# Stepwise substitutions in a nanobody against a DUF5666 protein

The target is a DUF5666 domain-containing protein from a Chthoniobacterales bacterium.

Target sequence: MKSFLRRRTLFFFAALLGTGIAFAAGEDKSVEFHGTVSALDLPANTITVRSREKDYVFQIDPQRCAIVKDGGVSSPGAPASGLGSAQIGDTVVGILVVEQAKPVVTHLYLTTKPETGVRVKEKPGFITSPYHPGGEAIDVRGYRRGSLLVDKANGRIFLVP

Starting nanobody, numbered sequentially: DVQLQESGGGSVQAGGSLTLSCTASGLSSSFNIMGWYRQAPGKERELIATILSNGLTEYKDSVQGRFIITRDNTGDNTKSTVTLQMNRLKPEDTAVYYCNTYDMSRARQTWGQGTRVTVSS

All structures and binding outcomes here are predictions from modeled complexes, not measurements.

## Asn54→Ser/Thr57→Leu

In the nanobody's CDR2, Asn54 rests against target Phe23, while Thr57 only grazes target Lys29. The variant's predicted interaction is weaker than that of the starting design, which remains the current lead. The model finds no reliable binding arrangement, so neither substitution can be singled out.

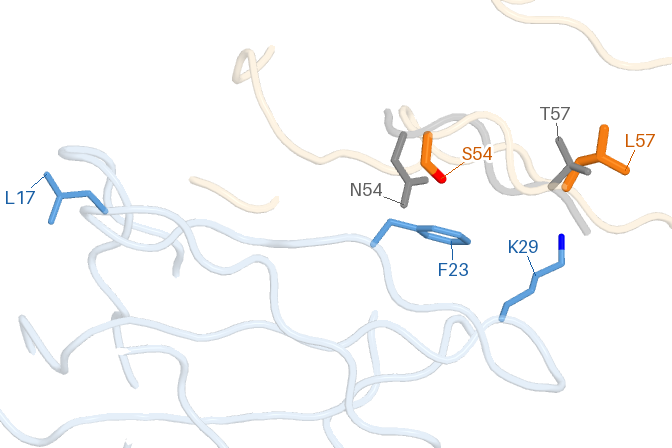
Asn54→Ser/Thr57→Leu near target Leu17, Phe23 and Lys29, with old side chains gray, new ones orange and target residues blue. In every panel, a dashed line is a polar contact in that particular model; the description keeps to bonds found in a majority of the models.

## Ile33→Tyr/Glu58→Leu

Ile33 in CDR1 sits against target Val98, Ala101, Lys102 and Pro103, and Glu58 in CDR2 brushes target Val98. The modeled interface is likely far worse than the current lead's, and the pair is dropped. No dependable pose emerges. Tyrosine may be too bulky for the space isoleucine fills, though Leu58 could also be responsible.

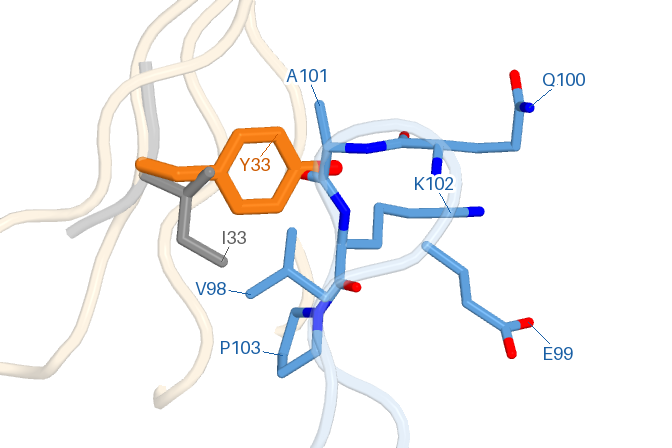
Ile33→Tyr beside target residues Val98 through Pro103, with the variant overlaid on the earlier pose.

## Leu52→Asn/Tyr102→Arg

Leu52 in CDR2 contacts target Val98, and Tyr102 in CDR3 lies against target Lys102 and Pro103. If you make both substitutions, predicted binding drops sharply, so the lead is unchanged. The variant cannot be placed with confidence. Plausibly, asparagine is too polar for the valine, or arginine brings an unwelcome positive charge near the lysine.

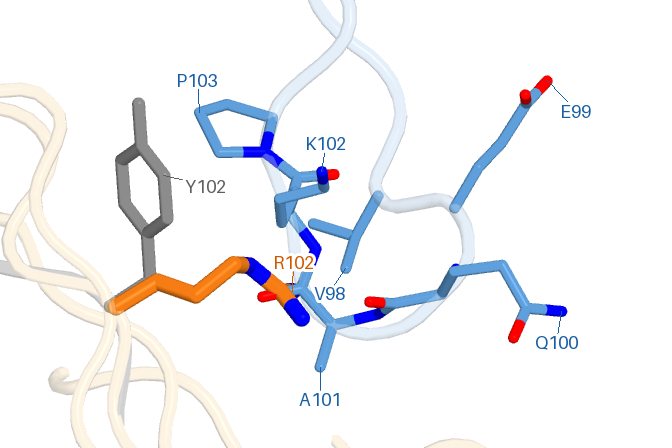
Tyr102→Arg beside target residues Val98 through Pro103, superimposed on the earlier pose.

## Asn100→Tyr

Asn100 in CDR3 scarcely reaches target Ala101. The model expects binding to rise, and this variant becomes the current lead.

Tyr100 packs against target Ala101 and hydrogen-bonds to its backbone. The backbone of nanobody Thr57 also gains a hydrogen bond to target Lys29. In exchange, nanobody Ile33 loses contact with target Ala101 and Pro103, and framework Tyr37 loses its hydrogen bond to the target Gln100 backbone. Tyrosine probably suits this site because it reaches the target loop with both a ring and a hydroxyl.

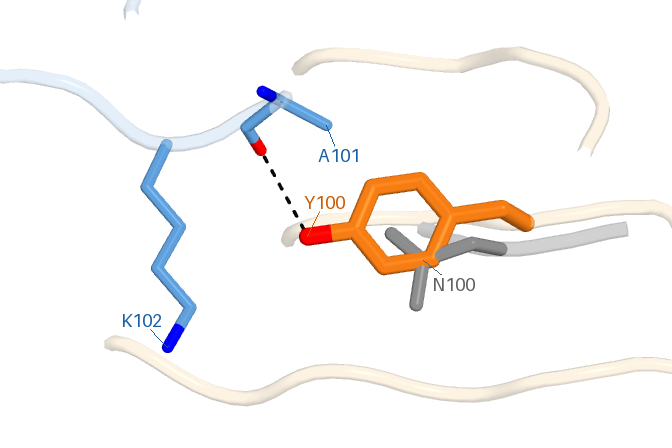
Asn100→Tyr beside target Ala101 and Lys102.

## Asn54→Glu/Glu58→Tyr

In CDR2, Asn54 contacts target Phe23, and Glu58 lightly touches target Lys29 and Val98. Predicted binding suffers badly, and the Tyr100 design stays the lead. There is no trustworthy pose to inspect. A charge beside the phenylalanine or a large ring at position 58 could each be unfavorable.

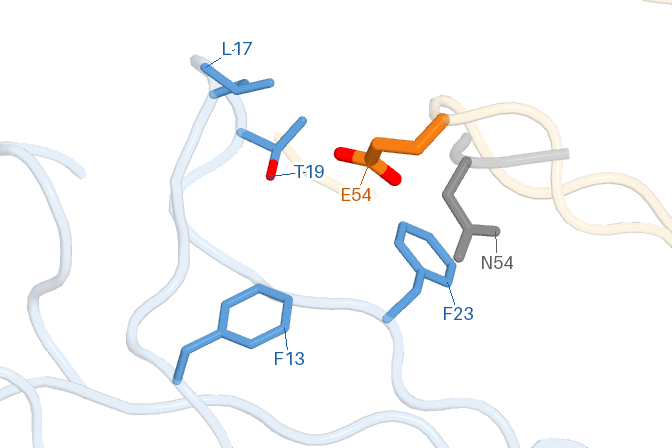
Asn54→Glu near target Phe13, Leu17, Thr19 and Phe23.

## Tyr102→Trp/Arg106→Lys

Within CDR3, Tyr102 packs against target Lys102 and Pro103, whereas Arg106 has no lasting target contact. The modeled interaction gains strength over the current lead, and both substitutions are carried forward.

Trp102 keeps the same partners, and Lys106 also stays free. Nanobody Leu52 picks up target Val31, while nanobody Asn54 and Gln109 give up their packing against target Phe23 and Lys102, respectively. The broader indole may cover the proline and the lysine's hydrocarbon stem better, although its effect is not isolated.

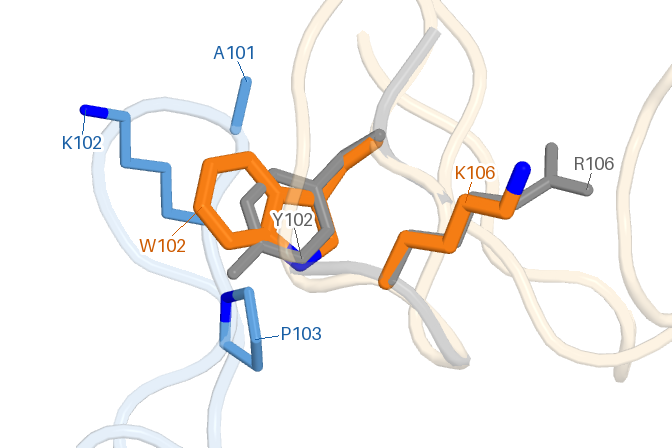
Tyr102→Trp/Arg106→Lys with target Ala101, Lys102 and Pro103.

## Tyr100→Phe/Ala107→Val

In CDR3, Tyr100 packs and hydrogen-bonds with target Ala101, and Ala107 contacts target Val57. The predicted interface is much poorer than the current lead's, so both substitutions are discarded. No convincing complex forms in the model. Phenylalanine lacks the hydrogen-bonding hydroxyl, and valine may crowd a spot that fits alanine. Either could account for the loss.

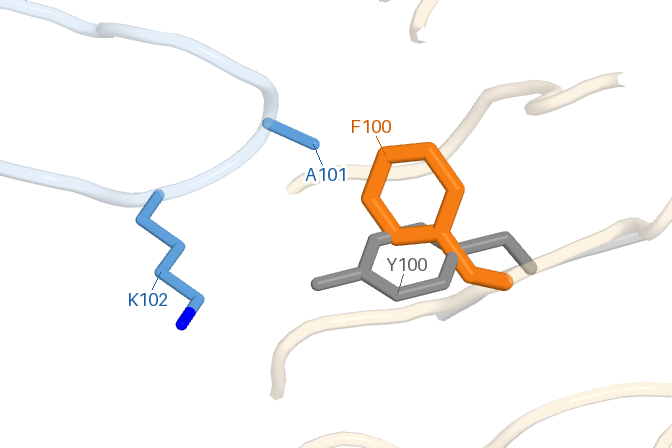
Tyr100→Phe beside target Ala101 and Lys102.

## Glu58→Gln/Ser105→Thr

Glu58 in CDR2 skims target Lys29 and Val98, and Ser105 in CDR3 skims target Asp55, Tyr56 and Val57. With these substitutions, predicted binding goes up, making this the current lead.

Gln58 packs against target Val98 and hydrogen-bonds to its backbone, while Thr105 settles against target Tyr56. Unlike glutamate, glutamine can donate a hydrogen bond, and threonine adds a methyl group for packing. Both may contribute.

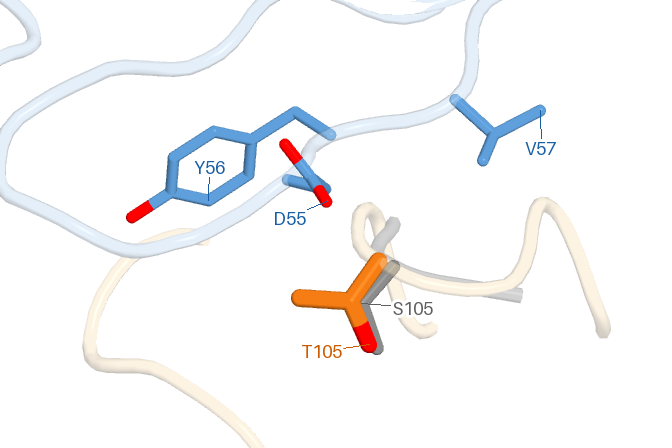
Ser105→Thr alongside target Asp55, Tyr56 and Val57.

## Leu52→Trp

Leu52 in CDR2 now touches target Val31 and Val98. The model expects binding to fall steeply, and leucine is retained.

Trp52 keeps both valines and adds target Phe23 and Leu96, while nanobody Phe31 also reaches target Phe23. These contacts do not explain the result. The large ring may fit only with strain, so touching more of the target need not help.

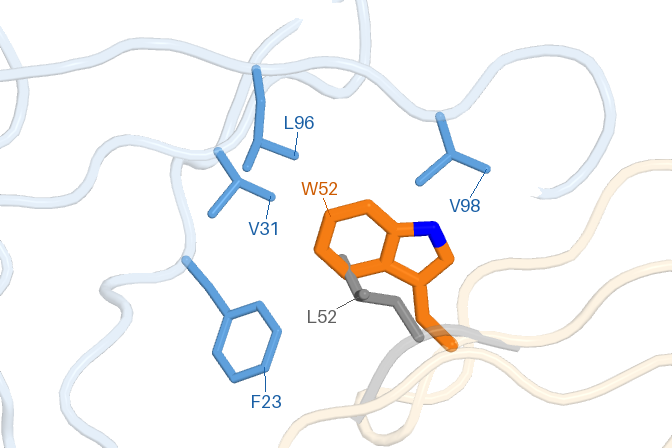
Leu52→Trp among target Phe23, Val31, Leu96 and Val98.

## Phe31→Leu/Ala107→Tyr

Phe31 in CDR1 lies against target Ile21, Val31 and Tyr56, and Ala107 in CDR3 meets target Val57. Computed binding suffers greatly, leaving the lead as it is. The model settles on no reliable pose. Leucine may underfill the aromatic site, or tyrosine may overfill position 107, where valine also appeared in an unfavorable pair.

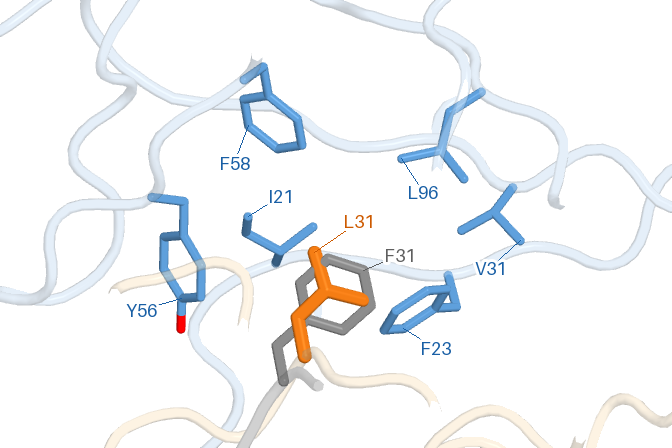
Phe31→Leu amid target Ile21, Phe23, Val31, Tyr56, Phe58 and Leu96.

## Leu52→Phe/Tyr100→Ser

Leu52 in CDR2 contacts target Val31 and Val98, while Tyr100 in CDR3 holds target Ala101. The predicted interaction loses strength against the current lead, and the variant is set aside.

Phe52 keeps target Val31 but trades Val98 for Phe23. Ser100 makes no stable contact, and nanobody Ser29 loses target Tyr56. Serine has a hydroxyl but presumably lacks tyrosine's reach. The larger residue at 52 may share the cost.

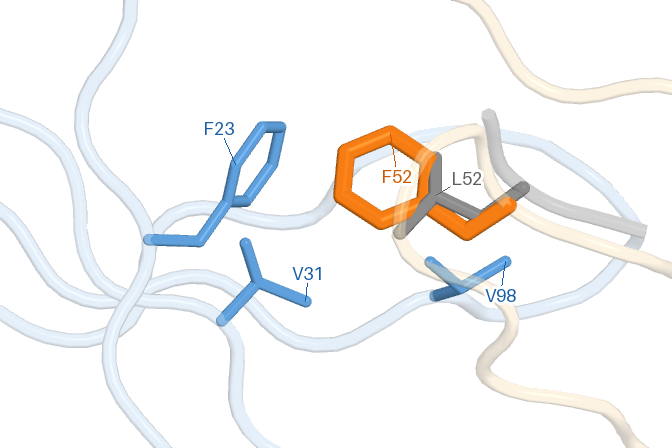
Leu52→Phe near target Phe23, Val31 and Val98.

## Ser28→Gly/Ser53→Gly

Ser28 in CDR1 hydrogen-bonds through its backbone to target Lys54, and Ser53 in CDR2 has no persistent target contact. The modeled interface is likely better than the current lead's, and this variant takes its place.

Gly28 preserves the backbone bond, Gly53 remains out of contact, and nanobody Ile33 loses a contact with target Pro103. Nothing here explains the gain directly. Glycine may let the loops adopt backbone angles that serine disfavors.

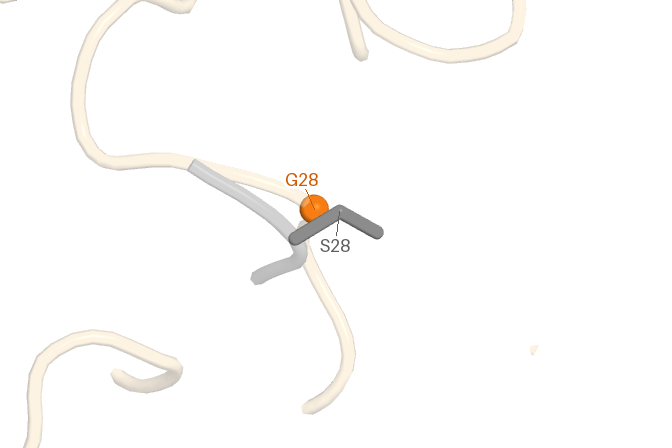
Ser28→Gly, with no target residue near enough to be drawn.

## Thr105→Leu/Lys106→Arg

In CDR3, Thr105 rests on target Tyr56, and Lys106 just brushes target Val57. If you make these substitutions, predicted binding goes down, so threonine and lysine stay.

Both new residues keep their predecessors' partners, and nanobody Phe31 gains contact with target Phe58, which leaves the decline unexplained. Compact, β-branched threonine may fit beside the target strand better than leucine, but the return to arginine could matter too.

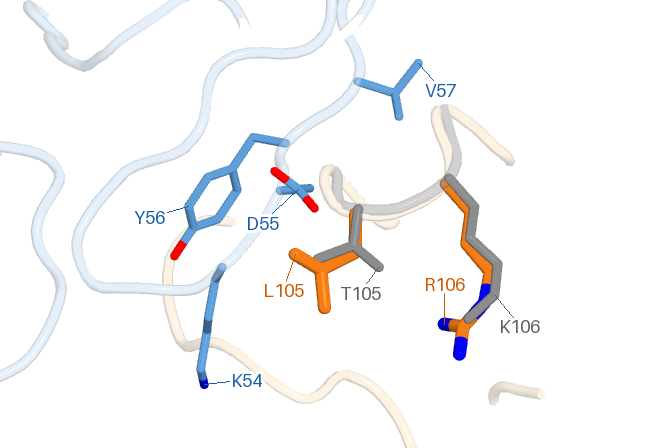
Thr105→Leu/Lys106→Arg along target residues Lys54 through Val57.

## Phe31→Ile/Gln58→Asn

Phe31 in CDR1 packs against target Val31 and Tyr56, while Gln58 in CDR2 packs and hydrogen-bonds with target Val98. The model expects a large fall in binding, and the lead stands.

The nanobody shifts on the target. Ile31 has no stable contact, and Asn58 merely grazes target Lys29. Nanobody Gly28 loses its bond to target Lys54, and nanobody Ser29 leaves target Tyr56. Both replacements are smaller and probably fall short of their former partners.

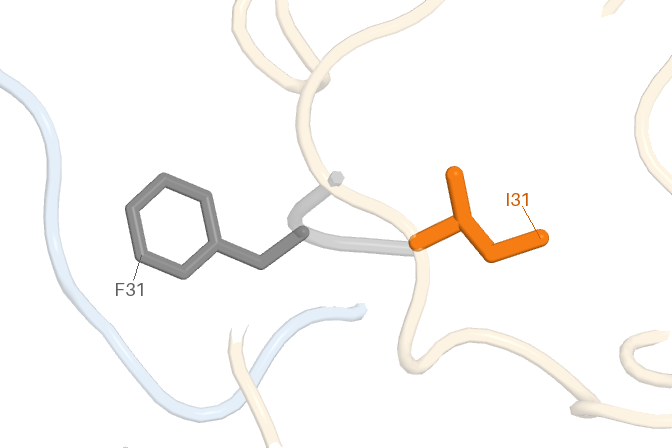
Phe31→Ile, with the earlier nanobody overlaid on the new pose and no target residue close enough to show.

## Gln109→Trp

Gln109 in CDR3 makes only glancing contact with target Lys102. Predicted binding suffers heavily, and glutamine is kept.

Trp109 packs against that lysine, and nanobody Ile33 regains target Pro103, but framework Tyr37 loses target Ala101. This exchange hardly explains so large a drop. The bulky ring may disturb how the neighboring target loop sits.

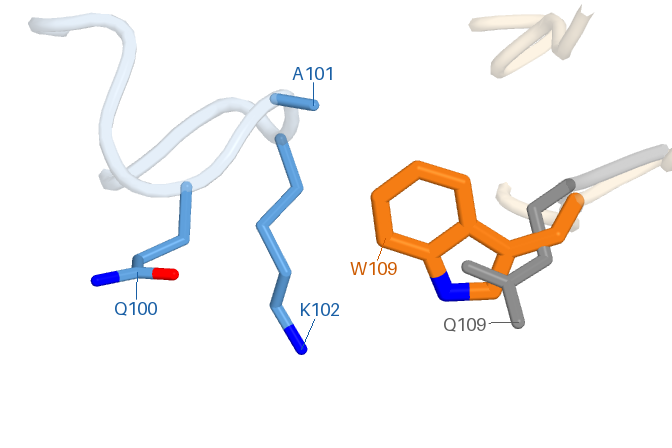
Gln109→Trp beside target Gln100, Ala101 and Lys102.

## The resulting design

The best design overall carries Ser28→Gly/Ser53→Gly/Glu58→Gln/Asn100→Tyr/Tyr102→Trp/Ser105→Thr/Arg106→Lys. It is predicted to bind far better than the starting nanobody, with a confidently modeled interface.

Final sequence: DVQLQESGGGSVQAGGSLTLSCTASGLGSSFNIMGWYRQAPGKERELIATILGNGLTQYKDSVQGRFIITRDNTGDNTKSTVTLQMNRLKPEDTAVYYCYTWDMTKARQTWGQGTRVTVSS

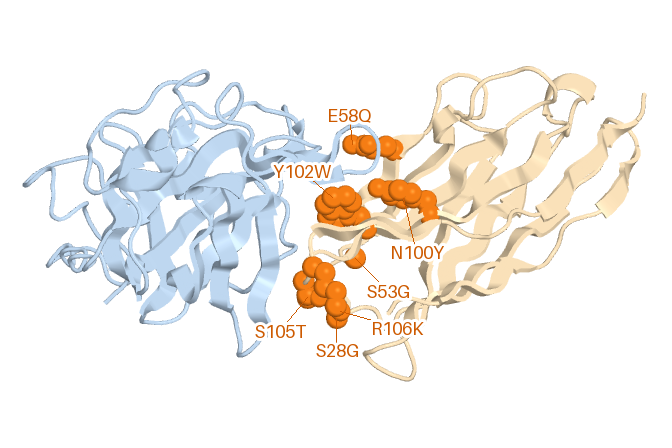
The final complex, with the target pale blue, the nanobody pale orange and side chains that differ from the start as orange spheres.

## What this target wants from a binder

The predictions favor close packing and backbone hydrogen bonds around the target's Val98–Pro103 segment. Nanobody Tyr100, the only individually demonstrated gain in the model, offers both to target Ala101. Gln58 does likewise for target Val98, and a broad aromatic, Trp102, covers target Lys102 and Pro103. Nanobody Ile33, Tyr37, Leu47 and Thr50 complete this patch.

Along the target's Lys54–Val57 strand, the favored design uses backbone hydrogen bonds from Gly28 and Met104, with compact side chains at Ser29, Thr105 and Ala107. Aromatic Phe31 bridges target Tyr56 and Val31, and medium-sized, hydrophobic Leu52 also meets that valine. Glycines at nanobody positions 28 and 53 are favored as a pair.

The predictions argue most directly against tryptophan at nanobody positions 52 and 109. Paired substitutions suggest, less certainly, avoiding smaller residues at 31, larger ones at 33, 105 or 107, arginine at 102, and anything that sacrifices the hydrogen bonds from 58 and 100. Added bulk appears worthwhile only where the target has room for it.